# Fitting a nanobody to a helical surface of Fic

The nanobody covers a helical surface of Fic, the filamentation induced by cAMP protein from Gammaproteobacteria, where polar and acidic side chains lie beside hydrophobic ones. Every structure and outcome here is computed, and none comes from a binding experiment.

Target sequence: MVESDGFDLTYFINNQLKFIHQAIHGLFDYVDKKQNEQSNALDLLSAYLADGKLNSRQAVIIQHAIKHPGAVYTIAGHKTPQNIAYATAKLDLERLAKLGLLQQSKRGRVFIFIAPNDLEQRIKEYQ

Starting nanobody: DVQLQASGGGSVQAGGSLRLSCVASQNISIFIAMGWYRQVPGSQRERVALIGRRSATYAGSVEGRFTISRDNAKNSIYLQMNNLKPEDSAVYYCRASNRYAYWGQGTQVTVSS

Structure prediction before any mutation:
């Protein structure tokens, strides 16, 4: 046993081990949280689709947008691949922008819709 | 914190039925999505069924045979598995999601030919 200045070496060592254990535990919790947040957004998107809060065309856009921050969507670019009327494509995109899941803007005279960098967080908050 | 307790696994002959249960430690109304995943050793976990607040979606391989349901009064979801096939053998996990996601413990399902 080592005596030093009213300082218990055993107590000090045990406290250092506790602190190290807490720091390691915190790191694992952070990693788990990040992994869960990424897969969690896709689960929430699936639930929103199932519950009819989004349609299948909108879900395809958002699934792509999660993986491509800054991607630009246009009404014509949505209309043609889905083989739908212009008005339908416009409503799909405008409703996504109204829900905060896309950002509506202009490029010249054309409305564009942009995948936000924080889309996964917006999906969690859409509710 | 949230805990999910899965149960109801077991062994059954092909064509048989099993019902899995997942009980949450908190009111399940706090979850936007709940569901069941399954995993065979050496493979990735696959989603089997997911239920939102009102409606469900299924993997194509189980559609028509499996039914997910929720019982808010019992803080539970269920997976009714009918017409089971050997390829349905796996460890089944329940999952619940809101801002965060939670996993239950696995329950083994084994379907014999």
């Amino acid at each position: 046993m080592v005596e030093s200045d009213g300082f218990d070496l055993t107590y000090f060592i045990n406290n250092q081990l506790k602190f190290i254990h807490q720091a390691i535990h915190g790191l694992f919790d952070y990693v788990d949280k990040k992994q869960n947040e990424q897969s969690n957004a896709l689960d929430l998107l699936s639930a929103y689709l199932a519950d009819g809060k989004l349609n299948s065309r909108q879900a395809v856009i958002i699934q792509h947008a999660i993986k491509h921050p800054g991607a630009v969507y246009t009404i014509a670019g949505h209309k043609t691949p889905q083989n739908i009327a212009y008005a339908t494509a416009k409503l799909d995109l405008e409703r996504l922008a109204k829900l905060g899941l896309l950002q509506q803007s202009k490029r010249g005279r054309v409305f564009i819709f942009i995948a936000p960098n924080d889309l996964e967080q917006r999906i969690k908050e859409y509710q | 914190d949230v805990q999910l307790q899965a149960s109801g696994g077991g062994s059954v002959q092909a064509g048989g039925s099993l019902r899995l249960s997942c009980v949450a430690s908190q009111n399940i109304s706090i979850f936007i999505a709940m569901g069941w995943y399954r995993q065979v050793p050496g493979s990735q976990r696959e989603r089997v069924a997911l239920i939102g607040r009102r409606s469900a979606t299924y993997a194509g391989s189980v559609e028509g045979r499996f039914t997910i349901s929720r019982d808010n009064a019992k803080n539970s979801i269920y997976l009714q598995m009918n017409n089971l096939k050997p390829e349905d053998s796996a460890v089944y996990y329940c999952r619940a999601s809101n801002r965060y996601a939670y996993w239950g413990q696995g329950t083994q399902v084994t379907v014999s030919s």

Numbering runs sequentially along each chain, not by an antibody scheme. Each candidate edits the best design so far, and its edits carry forward only where stated.

1. Does changing Arg95 to Asn and Tyr100 to Ser improve affinity? In the binder's CDR3 loop, Arg95 forms a salt bridge with target Asp43 and hydrogen-bonds to Ser39, while Tyr100 grazes target Asn40. No, predicted affinity is far poorer, and no reliable pose emerges. Short, neutral asparagine probably cannot replace the salt bridge, though losing the tyrosine may also matter.

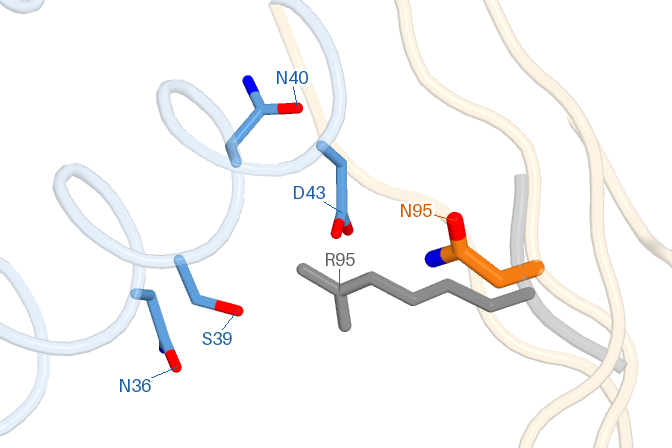
Arg95 to Asn, with the old side chain gray, the new one orange, and target Asn36, Ser39, Asn40 and Asp43 blue. Throughout, dashed lines are the polar contacts of just the one model drawn; the description keeps to bonds found in a majority of the models.

2. How do Ala33 to Gly and Arg95 to Pro affect recognition? Ala33, in CDR1, lightly touches target Asp43, Leu44 and Ala47, while Arg95 pairs with Asp43. Predicted recognition suffers badly, leaving the binder's placement uncertain. Proline removes the positive charge, and either edit could disturb the backbone.

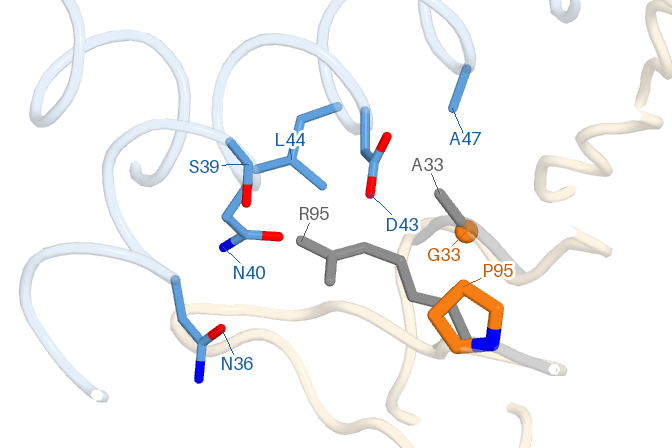
Arg95 to Pro and Ala33 to Gly, overlaid on the earlier pose near target Asp43 and Ala47.

3. What is the likely effect of Gly52 to Ala and Ala101 to Ser? Gly52, in CDR2, skims target Ala47 and Asp51; Ala101, in CDR3, rests against target Asn40. A gain in binding is predicted, and both edits carry forward. Ala52 settles against target Ala47, Ser101 still meets Asn40, and binder Arg95 gains a hydrogen bond to the backbone of target Asn36, although some other backbone bonds disappear. The added methyl may fill a small gap, but either edit could be responsible.

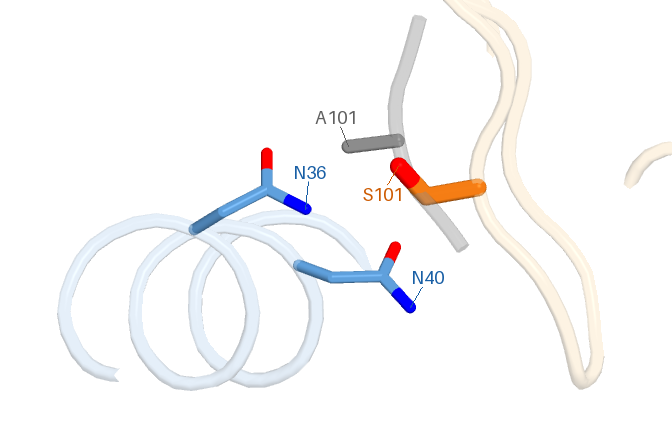
Ala101 to Ser beside target Asn36 and Asn40.

4. True or false: Ala52 to Gly and Ser101 to Gly would boost affinity? These side chains lie against target Ala47 and Asn40, respectively. False; predicted affinity goes down. Both glycines make only faint contact, and restored hydrogen bonds to target Asp51 apparently fail to make up for the lost packing.

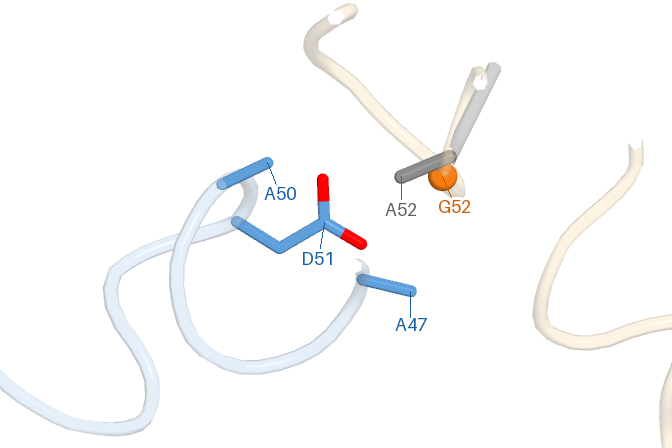
Ala52 to Gly beside target Ala47, Ala50 and Asp51.

5. If we change Ala52 to Val and Tyr100 to Arg, does the binder hold on differently? Ala52 sits against target Ala47, and Tyr100 brushes Asn40. Yes, its predicted hold is far weaker, with no dependable pose. Valine may crowd the helix, or arginine may be a poor substitute for the aromatic ring.

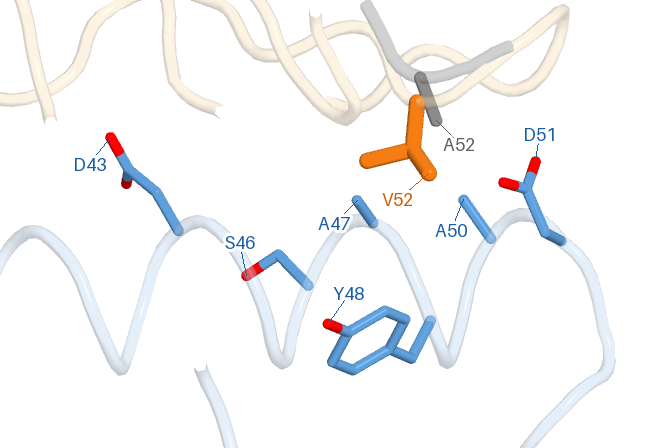
Ala52 to Val, overlaid on the earlier pose near target Ala47 and Asp51.

6. Do Leu50 to Pro and Tyr100 to Phe give better affinity? Leu50, in CDR2, leans on target Asp43 and Ala47, while Tyr100 hardly reaches Asn40. No, computed affinity is far poorer, and the binder cannot be placed reliably. Proline plausibly sacrifices leucine's packing and distorts its strand, though the tyrosine's missing hydroxyl could contribute.

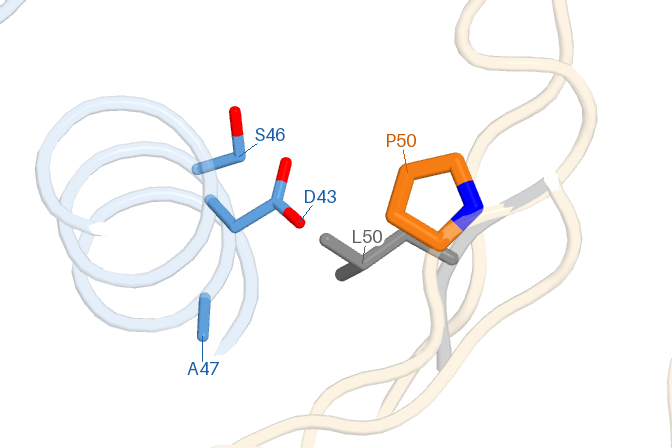
Leu50 to Pro, overlaid on the earlier pose near target Asp43, Ser46 and Ala47.

7. What happens to recognition with Asn98 to Thr and Ser101 to Gly? Asn98, in CDR3, skims target Asn40 and Leu44, and Ser101 rests on Asn40. Modelled recognition suffers. Thr98 remains a marginal contact, while Gly101 gives up the packing. This echoes candidate 4, suggesting that position 101 benefits from a side chain.

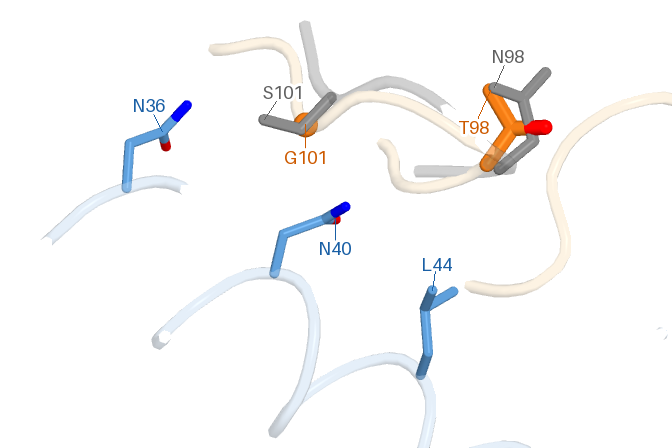
Ser101 to Gly and Asn98 to Thr beside target Asn36, Asn40 and Leu44.

8. What should we expect from Arg54 to Lys and Ser55 to Gly? In CDR2, Arg54 now only grazes target Asp51, while Ser55 touches target Ala50 and hydrogen-bonds to its backbone. Binding is predicted to improve, and both edits are kept. Lys54 lies against Asp51 and makes a backbone hydrogen bond to it, while Gly55 keeps little contact. Glycine's flexibility may let the turn seat its neighbour better.

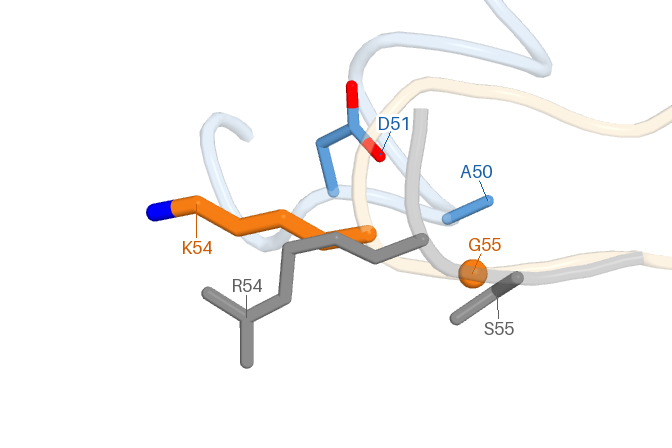
Arg54 to Lys and Ser55 to Gly beside target Ala50 and Asp51.

9. True or false: Ile32 to His and Tyr100 to Ala would raise affinity? Ile32, in CDR1, nestles against target Leu44 and Tyr48; Tyr100 brushes Asn40. False; predicted affinity falls sharply. The binder shifts, His32 meets target Asp43 instead, and Ala100 has no lasting contact. The more polar histidine probably suits the hydrophobic patch poorly, and removing the tyrosine may add to the loss.

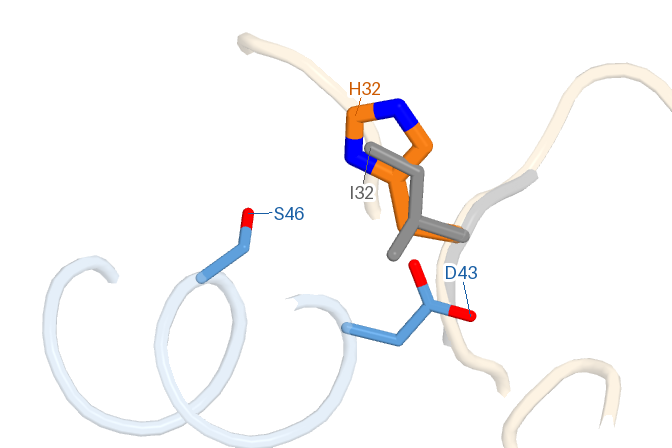
Ile32 to His near target Asp43 and Ser46, with the old binder overlaid on the new pose.

10. Does the binder's hold change with Leu50 to Arg and Lys54 to Gln? Leu50 covers target Asp43, Ser46 and Ala47, and Lys54 engages Asp51. Yes, the modelled hold is much weaker, without a convincing pose. Arginine may be too long and polar for leucine's place, while glutamine removes a positive charge beside an acid.

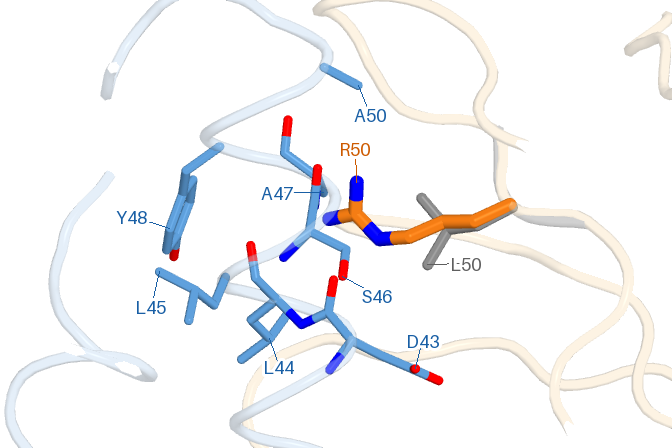
Leu50 to Arg, overlaid on the earlier pose near target Asp43, Ser46 and Ala47.

11. Is affinity better after changing Tyr100 to Lys and Ser101 to Arg? Both touch target Asn40, the tyrosine only faintly. No, predicted affinity is far poorer. Lys100 stays peripheral and Arg101 lies against target Asn36 and Asn40, but binder Arg95 loses its hydrogen bonds to Asn36. A bulky positive neighbour may unsettle it.

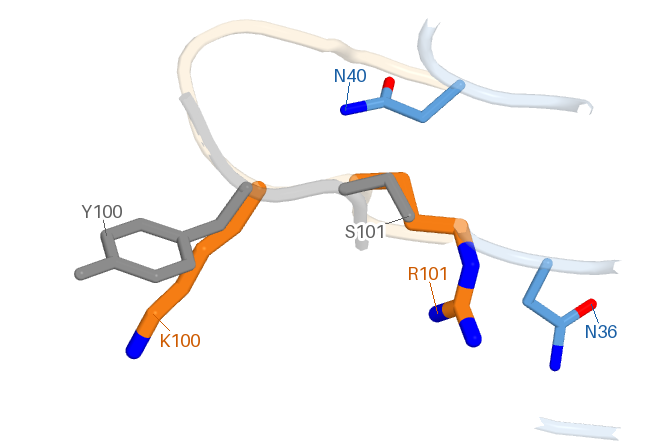
Ser101 to Arg and Tyr100 to Lys beside target Asn36 and Asn40.

12. How does recognition respond to Tyr100 to Phe and Ser101 to Gln? Again, Tyr100 skims target Asn40 and Ser101 sits against it. Predicted recognition suffers greatly, and no trustworthy pose results. Glutamine may be too large here, although Phe100 also featured in the loss in candidate 6.

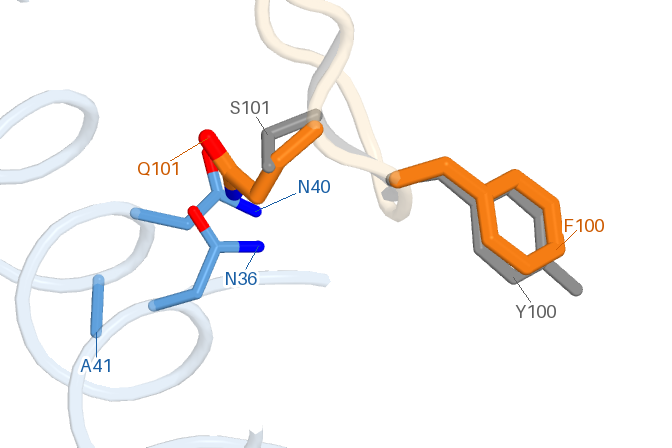
Ser101 to Gln and Tyr100 to Phe, overlaid on the earlier pose near target Asn36, Asn40 and Ala41.

13. What is the likely result of Ala52 to Val and Tyr100 to Leu? Ala52 contacts target Ala47, and Tyr100 grazes Asn40. A loss in binding is predicted. Val52 still meets Ala47, but Leu100 finds no stable partner, the pose moves, and binder Arg47 and Leu50 lose contacts with target Ser46. As in candidate 5, valine may be too bulky, though both candidates also replace Tyr100.

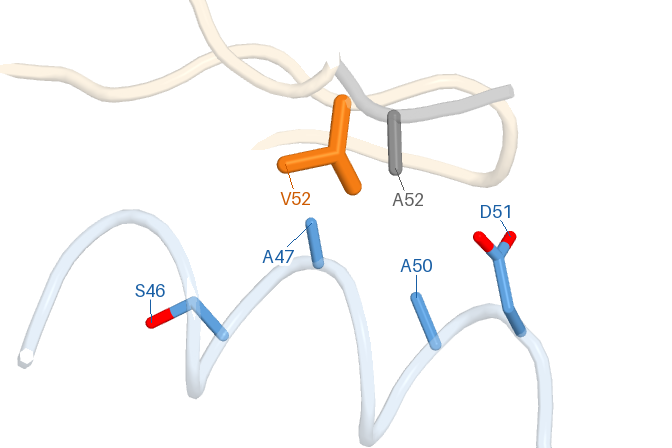
Ala52 to Val beside target Ser46, Ala47, Ala50 and Asp51.

14. True or false: Lys54 to Arg and Tyr100 to Arg would increase affinity? Lys54 bonds through its backbone to target Asp51; Tyr100 scarcely touches Asn40. False; computed affinity drops steeply, leaving the pose unresolved. Earlier designs docked with Arg54, so suspicion falls on replacing Tyr100, although its sparse contacts do not explain why.

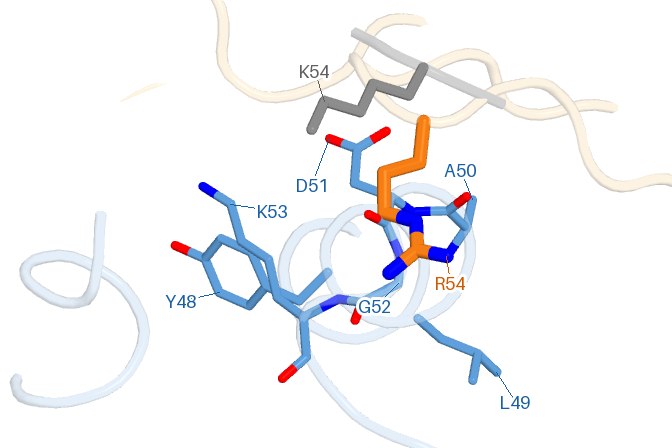
Lys54 to Arg, overlaid on the earlier pose near target Ala50 and Asp51.

15. Would Leu50 to Phe and Arg99 to Lys alter the binder's hold? Leu50 lies across target Asp43, Ser46 and Ala47, while Arg99, in CDR3, forms a salt bridge with target Glu125. Yes, the predicted hold weakens greatly, with no credible placement. Phenylalanine may overfill leucine's space, and lysine may not reproduce arginine's reach.

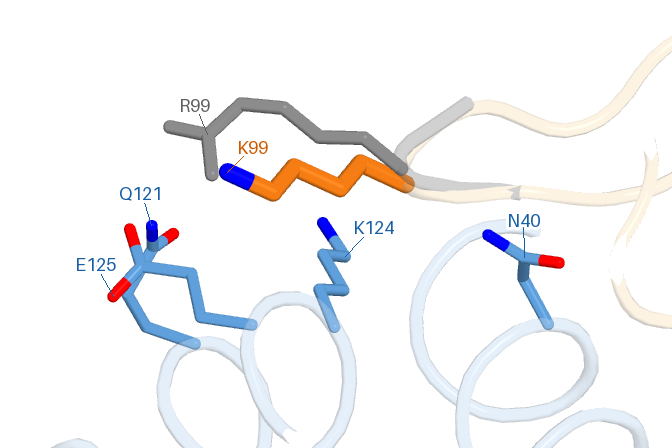
Arg99 to Lys, overlaid on the earlier pose near target Asn40, Gln121, Lys124 and Glu125.

16. Do Arg53 to Lys and Ser97 to Asn improve affinity over the best design so far? Arg53, in CDR2, makes a backbone hydrogen bond to target Asp51 but sits near the target's positively charged Lys53. Ser97, in CDR3, hydrogen-bonds to target Asn40. Yes, predicted affinity is better, and both edits carry forward. The new lysine keeps the backbone bond without the close approach of like charges, and Asn97 bonds to both Asn40 and Asp43 of the target. Less repulsion, added hydrogen bonding or both could explain the gain.

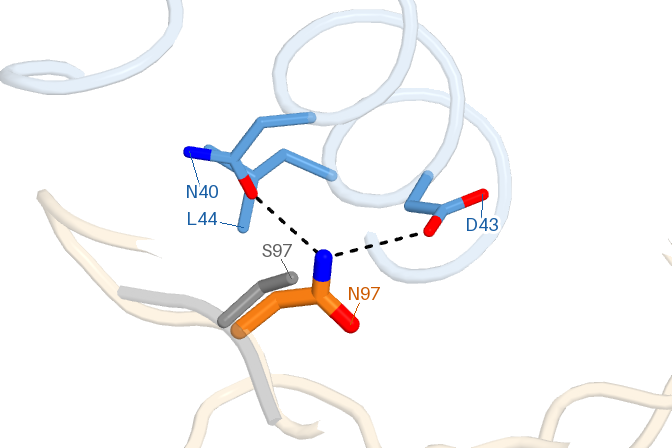
Ser97 to Asn beside target Asn40, Asp43 and Leu44.

17. What do Arg99 to Gln and Ser101 to Thr do to recognition? Arg99 now only brushes target Asn40, Gln121, Lys124 and Glu125; Ser101 hydrogen-bonds to target Asn36 and rests on Asn40. Modelled recognition suffers severely, and the pose becomes uncertain. Threonine's branch may not fit, or arginine's charge may matter more than its contacts suggest.

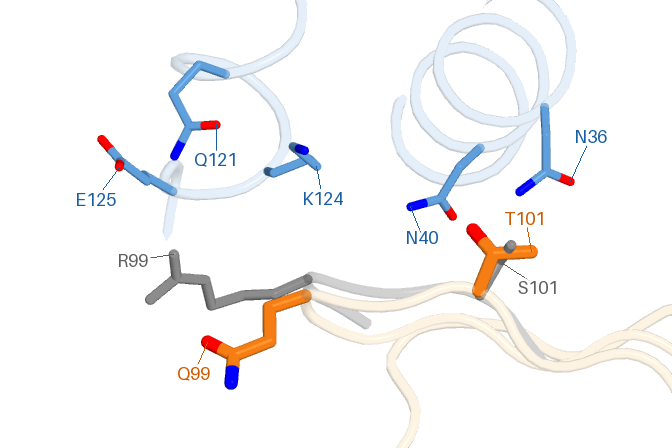
Arg99 to Gln and Ser101 to Thr with target Asn36, Asn40 and Glu125.

18. What is likely to follow from Ala52 to Gly and Ser101 to Arg? Ala52 meets target Ala47, and Ser101 engages Asn36 and Asn40. A large loss in binding is predicted, with no reliable pose. The pair probably removes packing at one end of the interface and crowds the other.

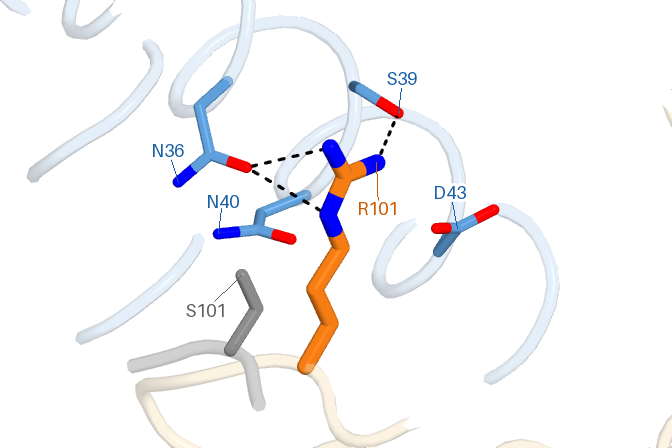
Ser101 to Arg beside target Asn36, Ser39, Asn40 and Asp43.

19. True or false: Ala52 to Gly and Asn97 to Ser would boost affinity? Ala52 rests on target Ala47, and Asn97 hydrogen-bonds to Asn40 and Asp43. False; predicted affinity goes down. Gly52 makes little contact and Ser97 keeps only the bond to Asn40. A new backbone bond from binder Gly55 to target Asp51 apparently cannot compensate.

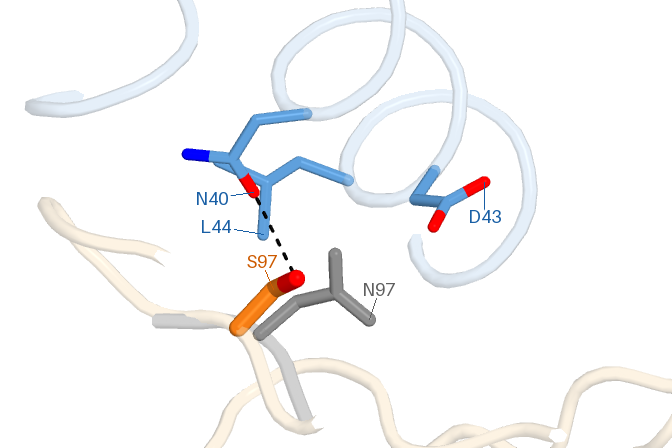
Asn97 to Ser beside target Asn40, Asp43 and Leu44.

The best design overall is candidate 16, which carries Gly52 to Ala, Arg53 to Lys, Arg54 to Lys, Ser55 to Gly, Ser97 to Asn and Ala101 to Ser. It is predicted to bind far better than the starting nanobody, with moderate confidence in the modelled interface.

Final nanobody: DVQLQASGGGSVQAGGSLRLSCVASQNISIFIAMGWYRQVPGSQRERVALIAKKGATYAGSVEGRFTISRDNAKNSIYLQMNNLKPEDSAVYYCRANNRYSYWGQGTQVTVSS

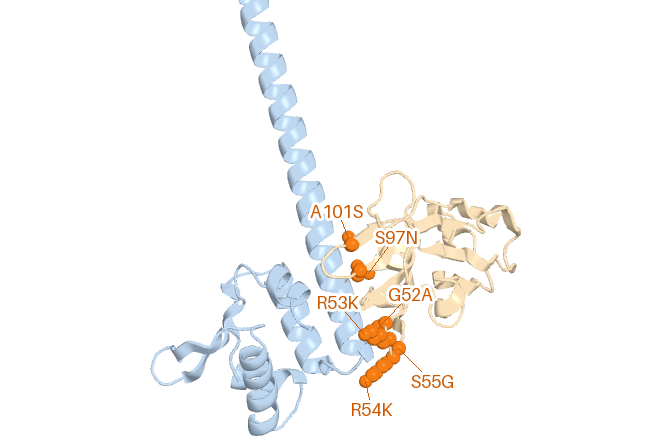
The final complex, with the target pale blue, the binder pale orange and side chains that differ from the start as orange spheres.

The predictions favor a binder that surrounds target Asp43 with positive charges and hydrogen-bond donors: Arg95 and Asn97 from CDR3, and Tyr37 and Arg47 from the framework. Nearby, small, polar Ser101 and framework Trp103 bond to target Asn36. The hydrophobic contacts seem to need closely matched sizes, with binder Ile32 on target Leu44 and Tyr48, and binder Leu50 and Ala52 on target Ala47. At target Asp51, the favored binder turn offers backbone bonds from Lys53 and Lys54, followed by flexible Gly55.

Because the edits come in pairs, each preference remains an inference. The predictions argue against replacing binder Arg95, putting histidine at 32, or putting proline, arginine or phenylalanine at 50. They also disfavor glycine at 52 or 101, valine at 52, and side chains larger than serine at 101. Tyr100 is best retained as well: it hardly touches the target, yet every candidate that replaces it is predicted to bind less well.